The target was a NADAR domain-containing protein from bacteria.

Target sequence: MGIYFYSNKNYSFLSNFHPAPFVLDKRLWPTVEHYYQAQKTTSLSEQEKIRSLPRPGQAKRAGRKIKLQKGWEKIKEDVMQKALYAKFSQNPSLKEKLLATGDESLHEDSPYDFYWGAKGQDRLGKLLAEIRDALRKEAAQ

Starting nanobody sequence: QVQLVESGGGLVQVGGSLRLSCVVSGSISDILIMGWYRQAPGKRREMVADINNSGLTAYAGSVKGRFTISRDNAKKTSYLQMNNVKPEDTGVYYCRLFSDEWYWGQGTQVTVSS

Modelled complex:
């Protein structure tokens, strides 16, 4: 049947908004959303402003105003994948919860996002399942 | 309702050491990140160090090797040990924390004199 984590708060840990500190690029990031939106620019000073925004919703809004770096659309999935791997590999309790979803399909049932969300290409849920599989294989070794 | 209170600031000689403390009080959920920022006169507030609830740290390049952040989760306190201080370390030091959003303290002055 699948897990729909935008509408189901039991699975809110799968959301990019969920507090989940991780280190990437020599900095601690509070959420995947802060990191993803910050990577829309190569300006380190603008990235620091986004990283320091109080809430991930503010980071998302700031990201809509960023002058996108050249080639953003070609790298955005790699950026998301890197952030998701860091989130779950660096937060053992969240990793355990992700692995506990077994083989269930994962879906961000956001009403607004047609690339990442389930109403469109469902790319976030698919990347989360790939991260789950990678981490499961690592834990088995 | 959440309060962050910095202490330990003051005057310190070049090459000396100083230890800052930040105590968190009030009703707050799990504190996932504690950190220190600083603002020199006429400059933007900049990151100094962050530490998460399991001890993972990140430092600004200008302080790495000289400053150490630590935390005591039971006391809801973070510490910034400042060693081998330089004139450019002068500024107001702010502690901060992340739980579901960032919270900031009021700041404590550090002045490095020759």
């Amino acid at each position: 049947m699948g897990i729909y984590f935008y509408s189901n708060k039991n699975y809110s840990f799968l959301s990019n908004f969920h507090p989940a500190p991780f280190v990437l690029d020599k900095r601690l990031w509070p959420t995947v959303e802060h990191y993803y939106q910050a990577q829309k620019t190569t300006s380190l000073s603008e990235q620091e402003k986004i990283r320091s925004l109080p809430r991930p919703g503010q980071a998302k809004r700031a990201g809509r105003k960023i002058k996108l770096q050249k080639g953003w659309e070609k790298i955005k999935e790699d950026v998301m994948q890197k952030a998701l791997y860091a989130k779950f590999s660096q937060n053992p309790s969240l990793k355990e919860k992700l692995l506990a979803t077994g083989d269930e399909s994962l879906h961000e049932d956001s009403p607004y996002d047609f690339y990442w969300g389930a109403k469109g290409q469902d790319r976030l849920g698919k990347l989360l399942a790939e991260i789950r599989d990678a981490l499961r294989k690592e834990a088995a070794q | 309702q959440v309060q962050l209170v910095e202490s330990g600031g003051g005057l310190v000689q070049v090459g000396g050491s100083l230890r800052l403390s930040c105590v968190v009080s009030g009703s707050i959920s799990d504190i996932l990140i504690m950190g220190w920022y600083r603002q020199a006169p006429g400059k933007r507030r900049e990151m100094v160090a962050d530490i998460n609830n399991s001890g993972l740290t990140a430092y600004a390049g200008s302080v790495k090797g000289r400053f150490t952040i630590s935390r005591d989760n039971a006391k809801k306190t973070s510490y910034l040990q400042m060693n081998n201080v330089k004139p450019e370390d002068t500024g107001v030091y702010y502690c901060r924390l992340f739980s579901d959003e960032w919270y900031w303290g009021q700041g404590t002055q550090v002045t490095v004199s020759s």

The structures and binding outcomes below alike came from a structure prediction model; none was measured.

### Ala58 to Glu with Glu101 to Val

The variant carrying Ala58 to Glu in CDR2 and Glu101 to Val in CDR3 (numbering is sequential along each chain) was likely a poorer binder than the incumbent, the starting design. There, Ala58 packed on target Arg27, while Glu101 packed on target Pro54 and Arg55 and formed a salt bridge with Arg55. The model found no reliable placement for the variant. Valine cannot form that salt bridge, which may have contributed, but the pair was not separated. Neither mutation was kept.

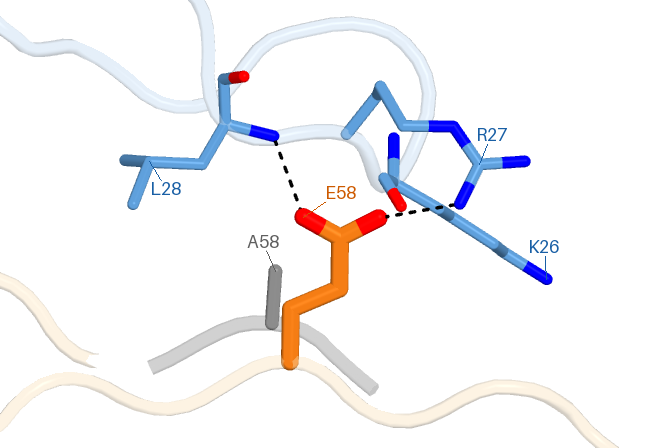
Close-up of Ala58 to Glu with target Lys26, Arg27 and Leu28; the old side chain is gray, the new one orange and the target's residues blue. Throughout, dashed lines are the polar contacts of just the one model drawn; the text follows the consensus of the predictions, so the two can differ.

### Leu32 to Tyr with Arg96 to Asn

Leu32 to Tyr in CDR1 and Arg96 to Asn in CDR3 were tried next, and the predicted call was essentially no change in binding. Leu32 packed on target Pro19 and Pro21, and so did its tyrosine replacement; both side chains can offer nonpolar surface to proline. Arg96 had sat near target Arg51, a like charge, and Asn96 made no steady contact. Removing that repulsion brought no visible gain. The starting design remained the incumbent.

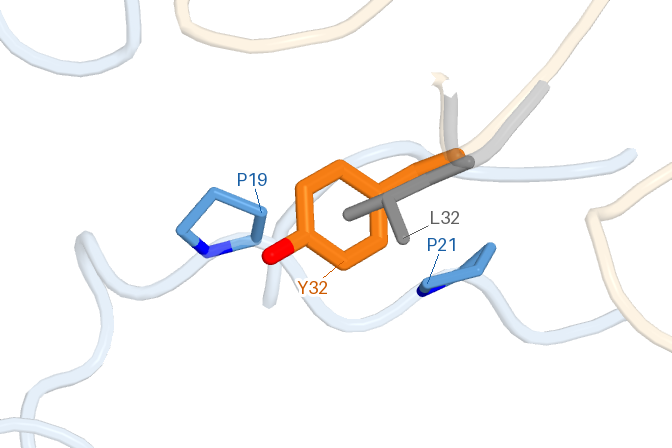
Close-up of Leu32 to Tyr with target Pro19 and Pro21.

### Asp50 to Pro with Phe98 to Gly

It would seem that Asp50 to Pro in CDR2 together with Phe98 to Gly in CDR3 left predicted affinity for the target far higher. Pro50 still packed on target Leu28 but lost the aspartate's salt bridge with target Arg51. Gly98 only grazed target Pro19, where Phe98 had packed on both Pro19 and Pro30.

The explanation probably lies elsewhere, because the whole binder shifted. Asp30 gained a hydrogen bond to target Ser93, Leu32 packed on target Leu94, and Tyr37 packed on target Pro54. In exchange, Tyr37 lost its hydrogen bonds to target Glu48 and Arg51, and Met47 its packing on target Arg27. Which mutation prompted the shift is unknown. Both were carried forward in the new incumbent.

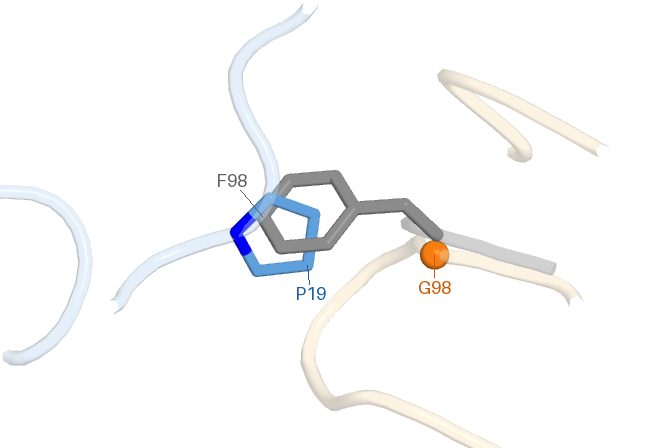
Close-up of Phe98 to Gly with target Pro19, the old binder laid onto the new pose.

### Pro50 to Phe with Tyr59 to Ser

With Pro50 to Phe and Tyr59 to Ser, both in CDR2, the incumbent was predicted to be outperformed as a binder of the target. Pro50 had packed on target Leu28 alone; Phe50 also reached target Trp29 and Pro30, consistent with a larger aromatic side chain covering more nonpolar surface. Position 59 was marginal throughout: Tyr59 brushed target Arg51, and Ser59 brushed Glu48 and Arg51. Trp102 lost its packing on target Pro30. The gain could not be assigned to one mutation, and both were carried forward.

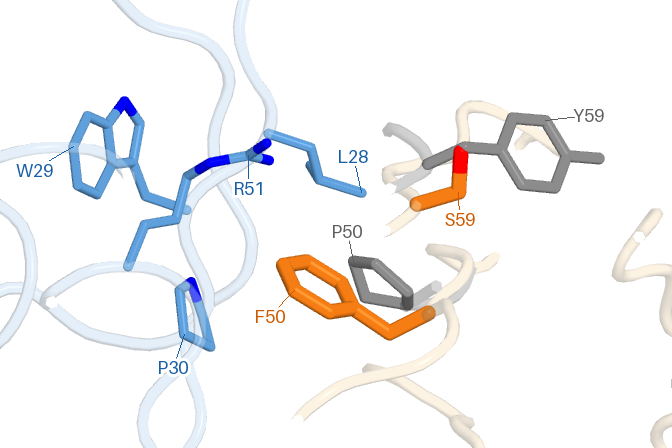
Close-up of Pro50 to Phe and Tyr59 to Ser with target Leu28, Trp29, Pro30 and Arg51.

### Ile33 to Val with Ile51 to Phe

After Ile33 to Val in CDR1 and Ile51 to Phe in CDR2, the binder was predicted to hold on to the target far more loosely than the incumbent did. Ile33 had packed on target Pro21 and Pro30, whereas Ile51 had made no steady target contact. No dependable pose emerged for the variant. Valine is smaller than isoleucine and phenylalanine bulkier, so either lost packing or crowding might be involved. Neither mutation was kept.

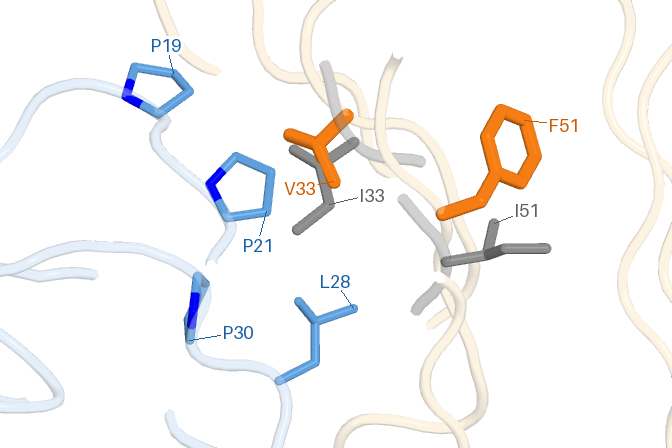
Close-up of Ile33 to Val and Ile51 to Phe with target Pro19, Pro21, Leu28 and Pro30.

### Phe50 to Asp with Trp102 to Phe

The variant with Phe50 to Asp in CDR2 and Trp102 to Phe in CDR3 was likely a better binder than the incumbent. Asp50 merely grazed target Leu28, giving up the phenylalanine's packing on Leu28, Trp29 and Pro30. Trp102 had packed on target Pro19 and Thr31, with a side-chain hydrogen bond to the backbone of Phe17. Phe102 lost that bond but kept the packing and added Pro56.

Asp100 also gained a hydrogen bond from its backbone to target His18, while Leu32 stopped packing on Pro19. The new contacts at 102 and 100 may have outweighed the losses, though the mutations were not tested apart. Both were carried forward, returning position 50 to its original aspartate.

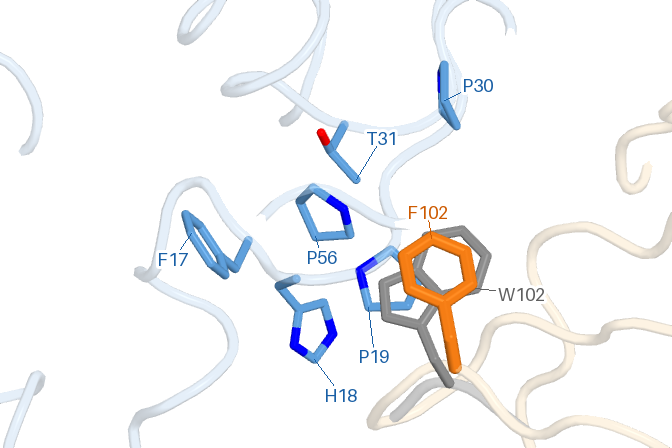
Close-up of Trp102 to Phe with target Phe17, His18, Pro19, Pro30, Thr31 and Pro56.

### Leu56 to Ala with Phe102 to His

For Leu56 to Ala in CDR2 and Phe102 to His in CDR3, the predicted call was a large reduction in binding. Leu56 had packed on target Val23, and Phe102 on target Pro19, Thr31 and Pro56. The model gave no trustworthy pose for the replacements. Alanine offers less nonpolar surface and histidine is more polar than phenylalanine, so both changes plausibly weakened greasy contacts. The incumbent stood.

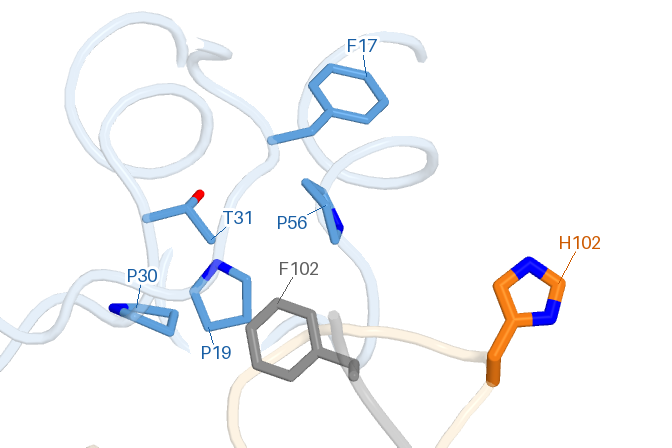
Close-up of Phe102 to His with target Phe17, Pro19, Pro30, Thr31 and Pro56, the variant laid onto the earlier design's pose.

### Asp30 to Met with Phe102 to Tyr

It would seem that Asp30 to Met in CDR1 with Phe102 to Tyr in CDR3 left predicted affinity far lower. Asp30 had hydrogen-bonded to target Ser93, something methionine's side chain is poorly suited to replace. Tyrosine keeps the aromatic ring at 102 but adds a polar hydroxyl. The binder could not be placed with confidence, so the share of each mutation stayed open. Neither was kept.

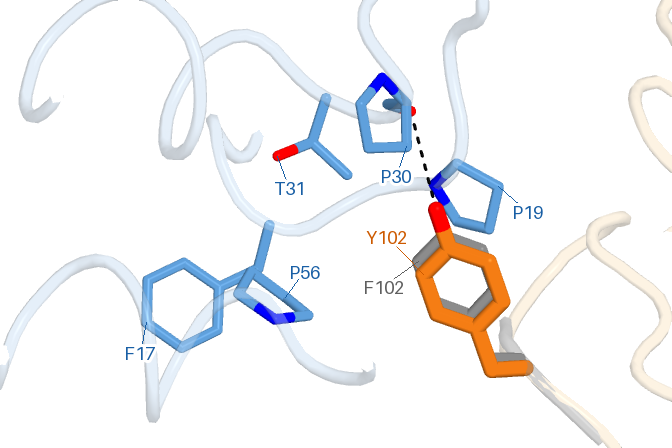
Close-up of Phe102 to Tyr with target Phe17, Pro19, Pro30, Thr31 and Pro56.

### Asp30 to Asn with Asp100 to Ser

With Asp30 to Asn in CDR1 and Asp100 to Ser in CDR3, the incumbent was predicted to be by far the better binder of the target. Asn30 only grazed target Ser93, where Asp30 had formed a hydrogen bond; removing the negative charge may have weakened that interaction. Ser100 retained the backbone hydrogen bond to target His18, but neighboring Ser99 lost its own. The incumbent was unchanged.

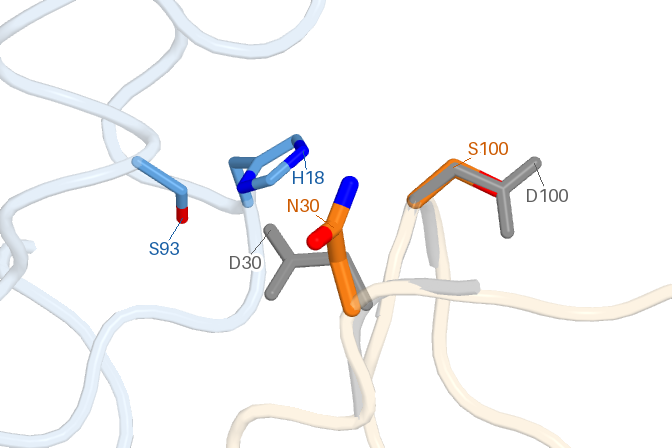
Close-up of Asp100 to Ser and Asp30 to Asn with target His18 and Ser93.

### Ser59 to Asp with Asp100 to Asn

After Ser59 to Asp in CDR2 and Asp100 to Asn in CDR3, the binder was predicted to hold on to the target about as tightly as the incumbent did. Asp59, like Ser59, only brushed target Arg51, so its added negative charge gained no firm contact. Asn100 preserved the hydrogen bond to target His18, as might be expected of a bond made by the backbone. Neither mutation was carried forward.

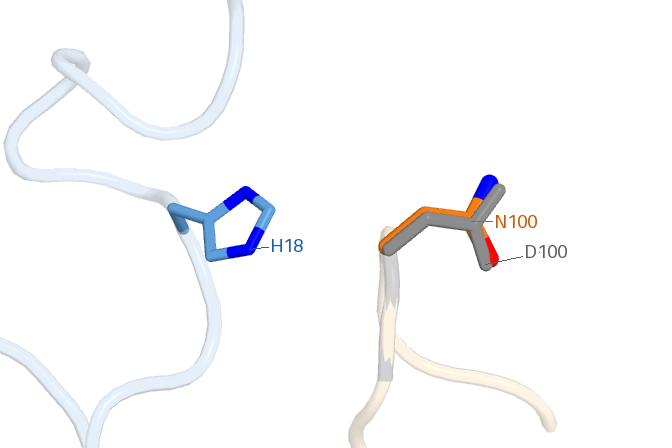
Close-up of Asp100 to Asn with target His18.

### Leu32 to His with Ile33 to Val

The variant with Leu32 to His and Ile33 to Val, neighbors in CDR1, was likely a far poorer binder than the incumbent. Leu32 had packed on target Pro21 and Leu94, and Ile33 on target Pro21 and Pro30. The variant yielded no clear pose. Histidine's polarity suits such nonpolar neighbors less well, and valine offers less surface than isoleucine; either could have contributed. The incumbent stayed in place.

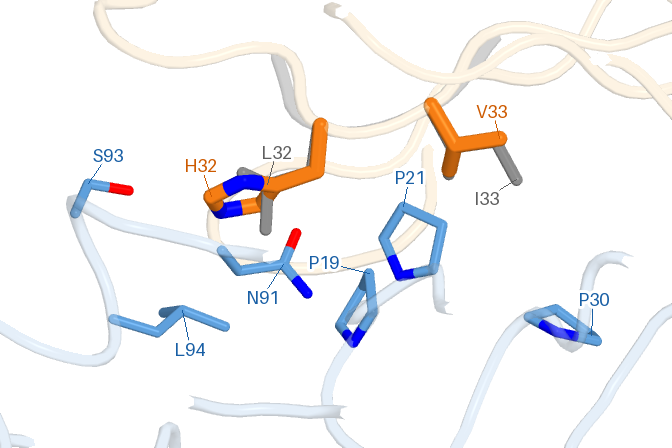
Close-up of Leu32 to His and Ile33 to Val with target Pro19, Pro21, Pro30, Asn91, Ser93 and Leu94.

### Asp50 to Gly with Ser99 to Gly

Asp50 to Gly in CDR2 and Ser99 to Gly in CDR3 came next, and the predicted call was a large reduction in binding. Position 50 grazed target Leu28 before and after. Ser99 had made a backbone hydrogen bond to target His18; Gly99 only skimmed His18 and Pro19. Ile33 also lost its packing on Pro30. Glycine's extra flexibility may have loosened the CDR3 contact. Neither mutation was kept.

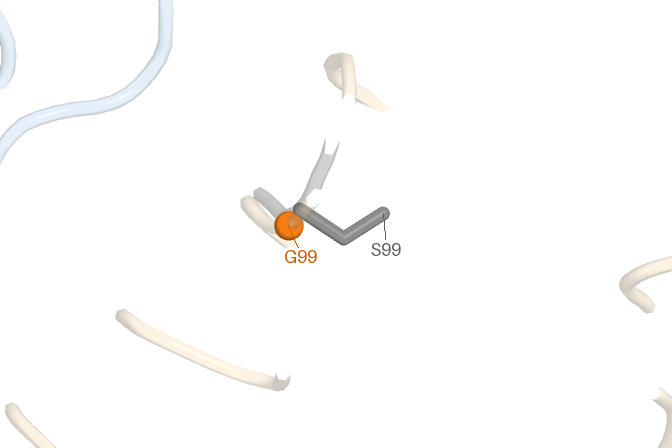
Close-up of Ser99 to Gly, with no target residue close enough to be drawn.

### Leu56 to Ala with Phe102 to Val

It would seem that Leu56 to Ala in CDR2 with Phe102 to Val in CDR3 left predicted affinity far lower. The residues replaced had packed on target Val23 and on target Pro19, Thr31 and Pro56, respectively. No convincing pose was found. Valine is nonpolar but smaller than phenylalanine and lacks its ring, so lost surface at both positions is a plausible cause. The incumbent remained.

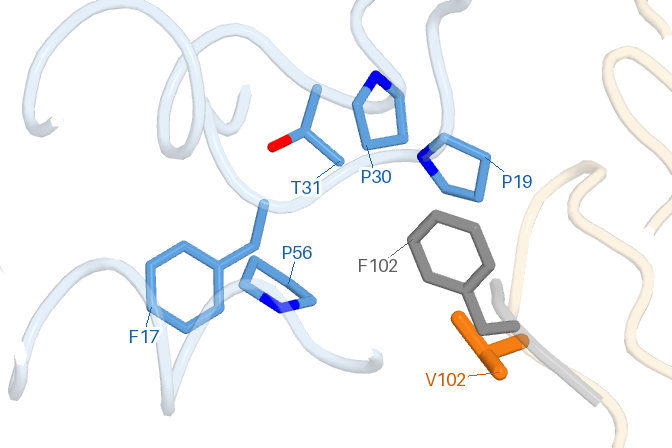
Close-up of Phe102 to Val with target Phe17, Pro19, Pro30, Thr31 and Pro56, the variant laid onto the earlier design's pose.

### Asn52 to Tyr with Gly98 to Tyr

With Asn52 to Tyr in CDR2 and Gly98 to Tyr in CDR3, the incumbent was predicted to be much the better binder of the target. Asn52 had packed on target Pro21, and Gly98 had lightly touched target Pro19. The model reached no firm placement with the two tyrosines. Their added bulk may have crowded the interface, but the contacts cannot show which mattered. Neither was kept.

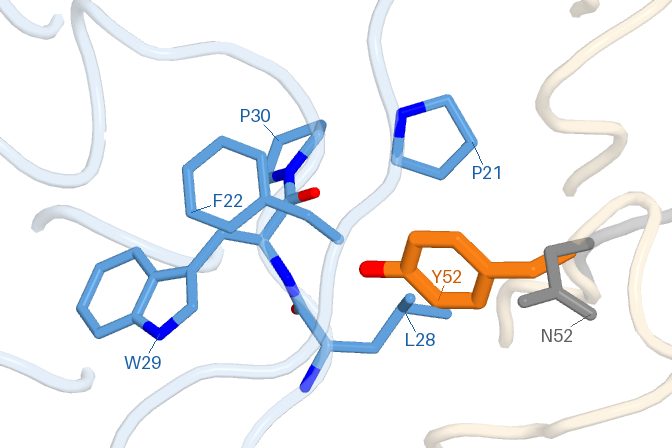
Close-up of Asn52 to Tyr with target Pro21, Phe22, Leu28, Trp29 and Pro30, the variant laid onto the earlier design's pose.

### Asn53 to Glu with Leu56 to Lys

After Asn53 to Glu and Leu56 to Lys, both in CDR2, the binder was predicted to hold on to the target far more loosely than the incumbent did. Yet the listed contacts hardly moved: position 53 made no steady contact before or after, and Lys56 still packed on target Val23. Placing a charged side chain against valine may be unfavorable, but the contacts do not explain so large a drop. The incumbent stood.

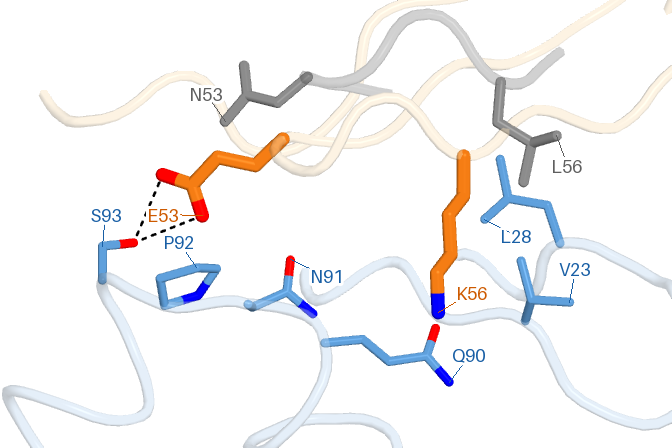
Close-up of Leu56 to Lys and Asn53 to Glu with target Val23, Leu28, Gln90, Asn91, Pro92 and Ser93.

### Ile33 to Phe with Phe102 to Tyr

The variant with Ile33 to Phe in CDR1 and Phe102 to Tyr in CDR3 was likely a far poorer binder than the incumbent. Ile33 had packed on target Pro21 and Pro30, and Phe102 on target Pro19, Thr31 and Pro56. Again no reliable pose resulted. Extra bulk at 33 and an added hydroxyl at 102 are both possible causes. Neither mutation was kept.

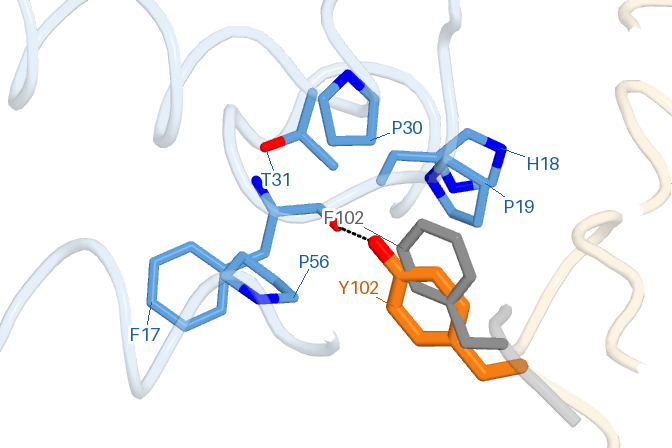
Close-up of Phe102 to Tyr with target Phe17, His18, Pro19, Pro30, Thr31 and Pro56.

### Overall best design

The best design was the variant that introduced Phe50 to Asp and Trp102 to Phe, predicted to bind far better than the start. It differed from the starting nanobody by Tyr59 to Ser, Phe98 to Gly and Trp102 to Phe.

Final nanobody sequence: QVQLVESGGGLVQVGGSLRLSCVVSGSISDILIMGWYRQAPGKRREMVADINNSGLTASAGSVKGRFTISRDNAKKTSYLQMNNVKPEDTGVYYCRLGSDEFYWGQGTQVTVSS

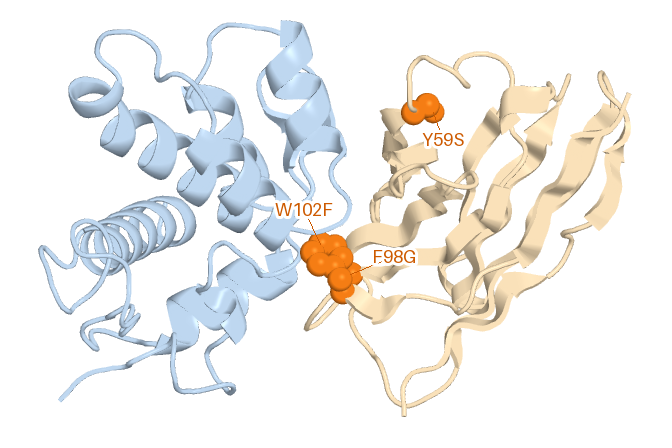
The whole final complex, with the target pale blue, the binder pale orange and the side chains that differ from the start as orange spheres.

### What this target wants from a binder

The predictions favored nonpolar side chains against the target's proline-rich surface. Phe102 covered Pro19, Thr31 and Pro56; histidine, valine and tyrosine there all appeared in losing pairs, though never alone. Ile33 suited Pro21 and Pro30, and variants with valine or phenylalanine fared far worse, again with partners. Leu32 matched Pro21 and Leu94, and Leu56 matched Val23, where alanine and lysine both accompanied large losses.

Polar contacts mattered at the edges. Asp30, bonded to Ser93, was best left as aspartate. The backbones at 99 and 100 bonded to His18: position 100 tolerated asparagine, while glycine at 99 accompanied a lost bond.

Small residues seemed adequate at 59 and 98, and position 50 did not need a large side chain in the final pose. The predictions advise against bulk at 52 and 98 together, and against trimming or charging the nonpolar contacts. Because mutations came in pairs, these preferences remain provisional.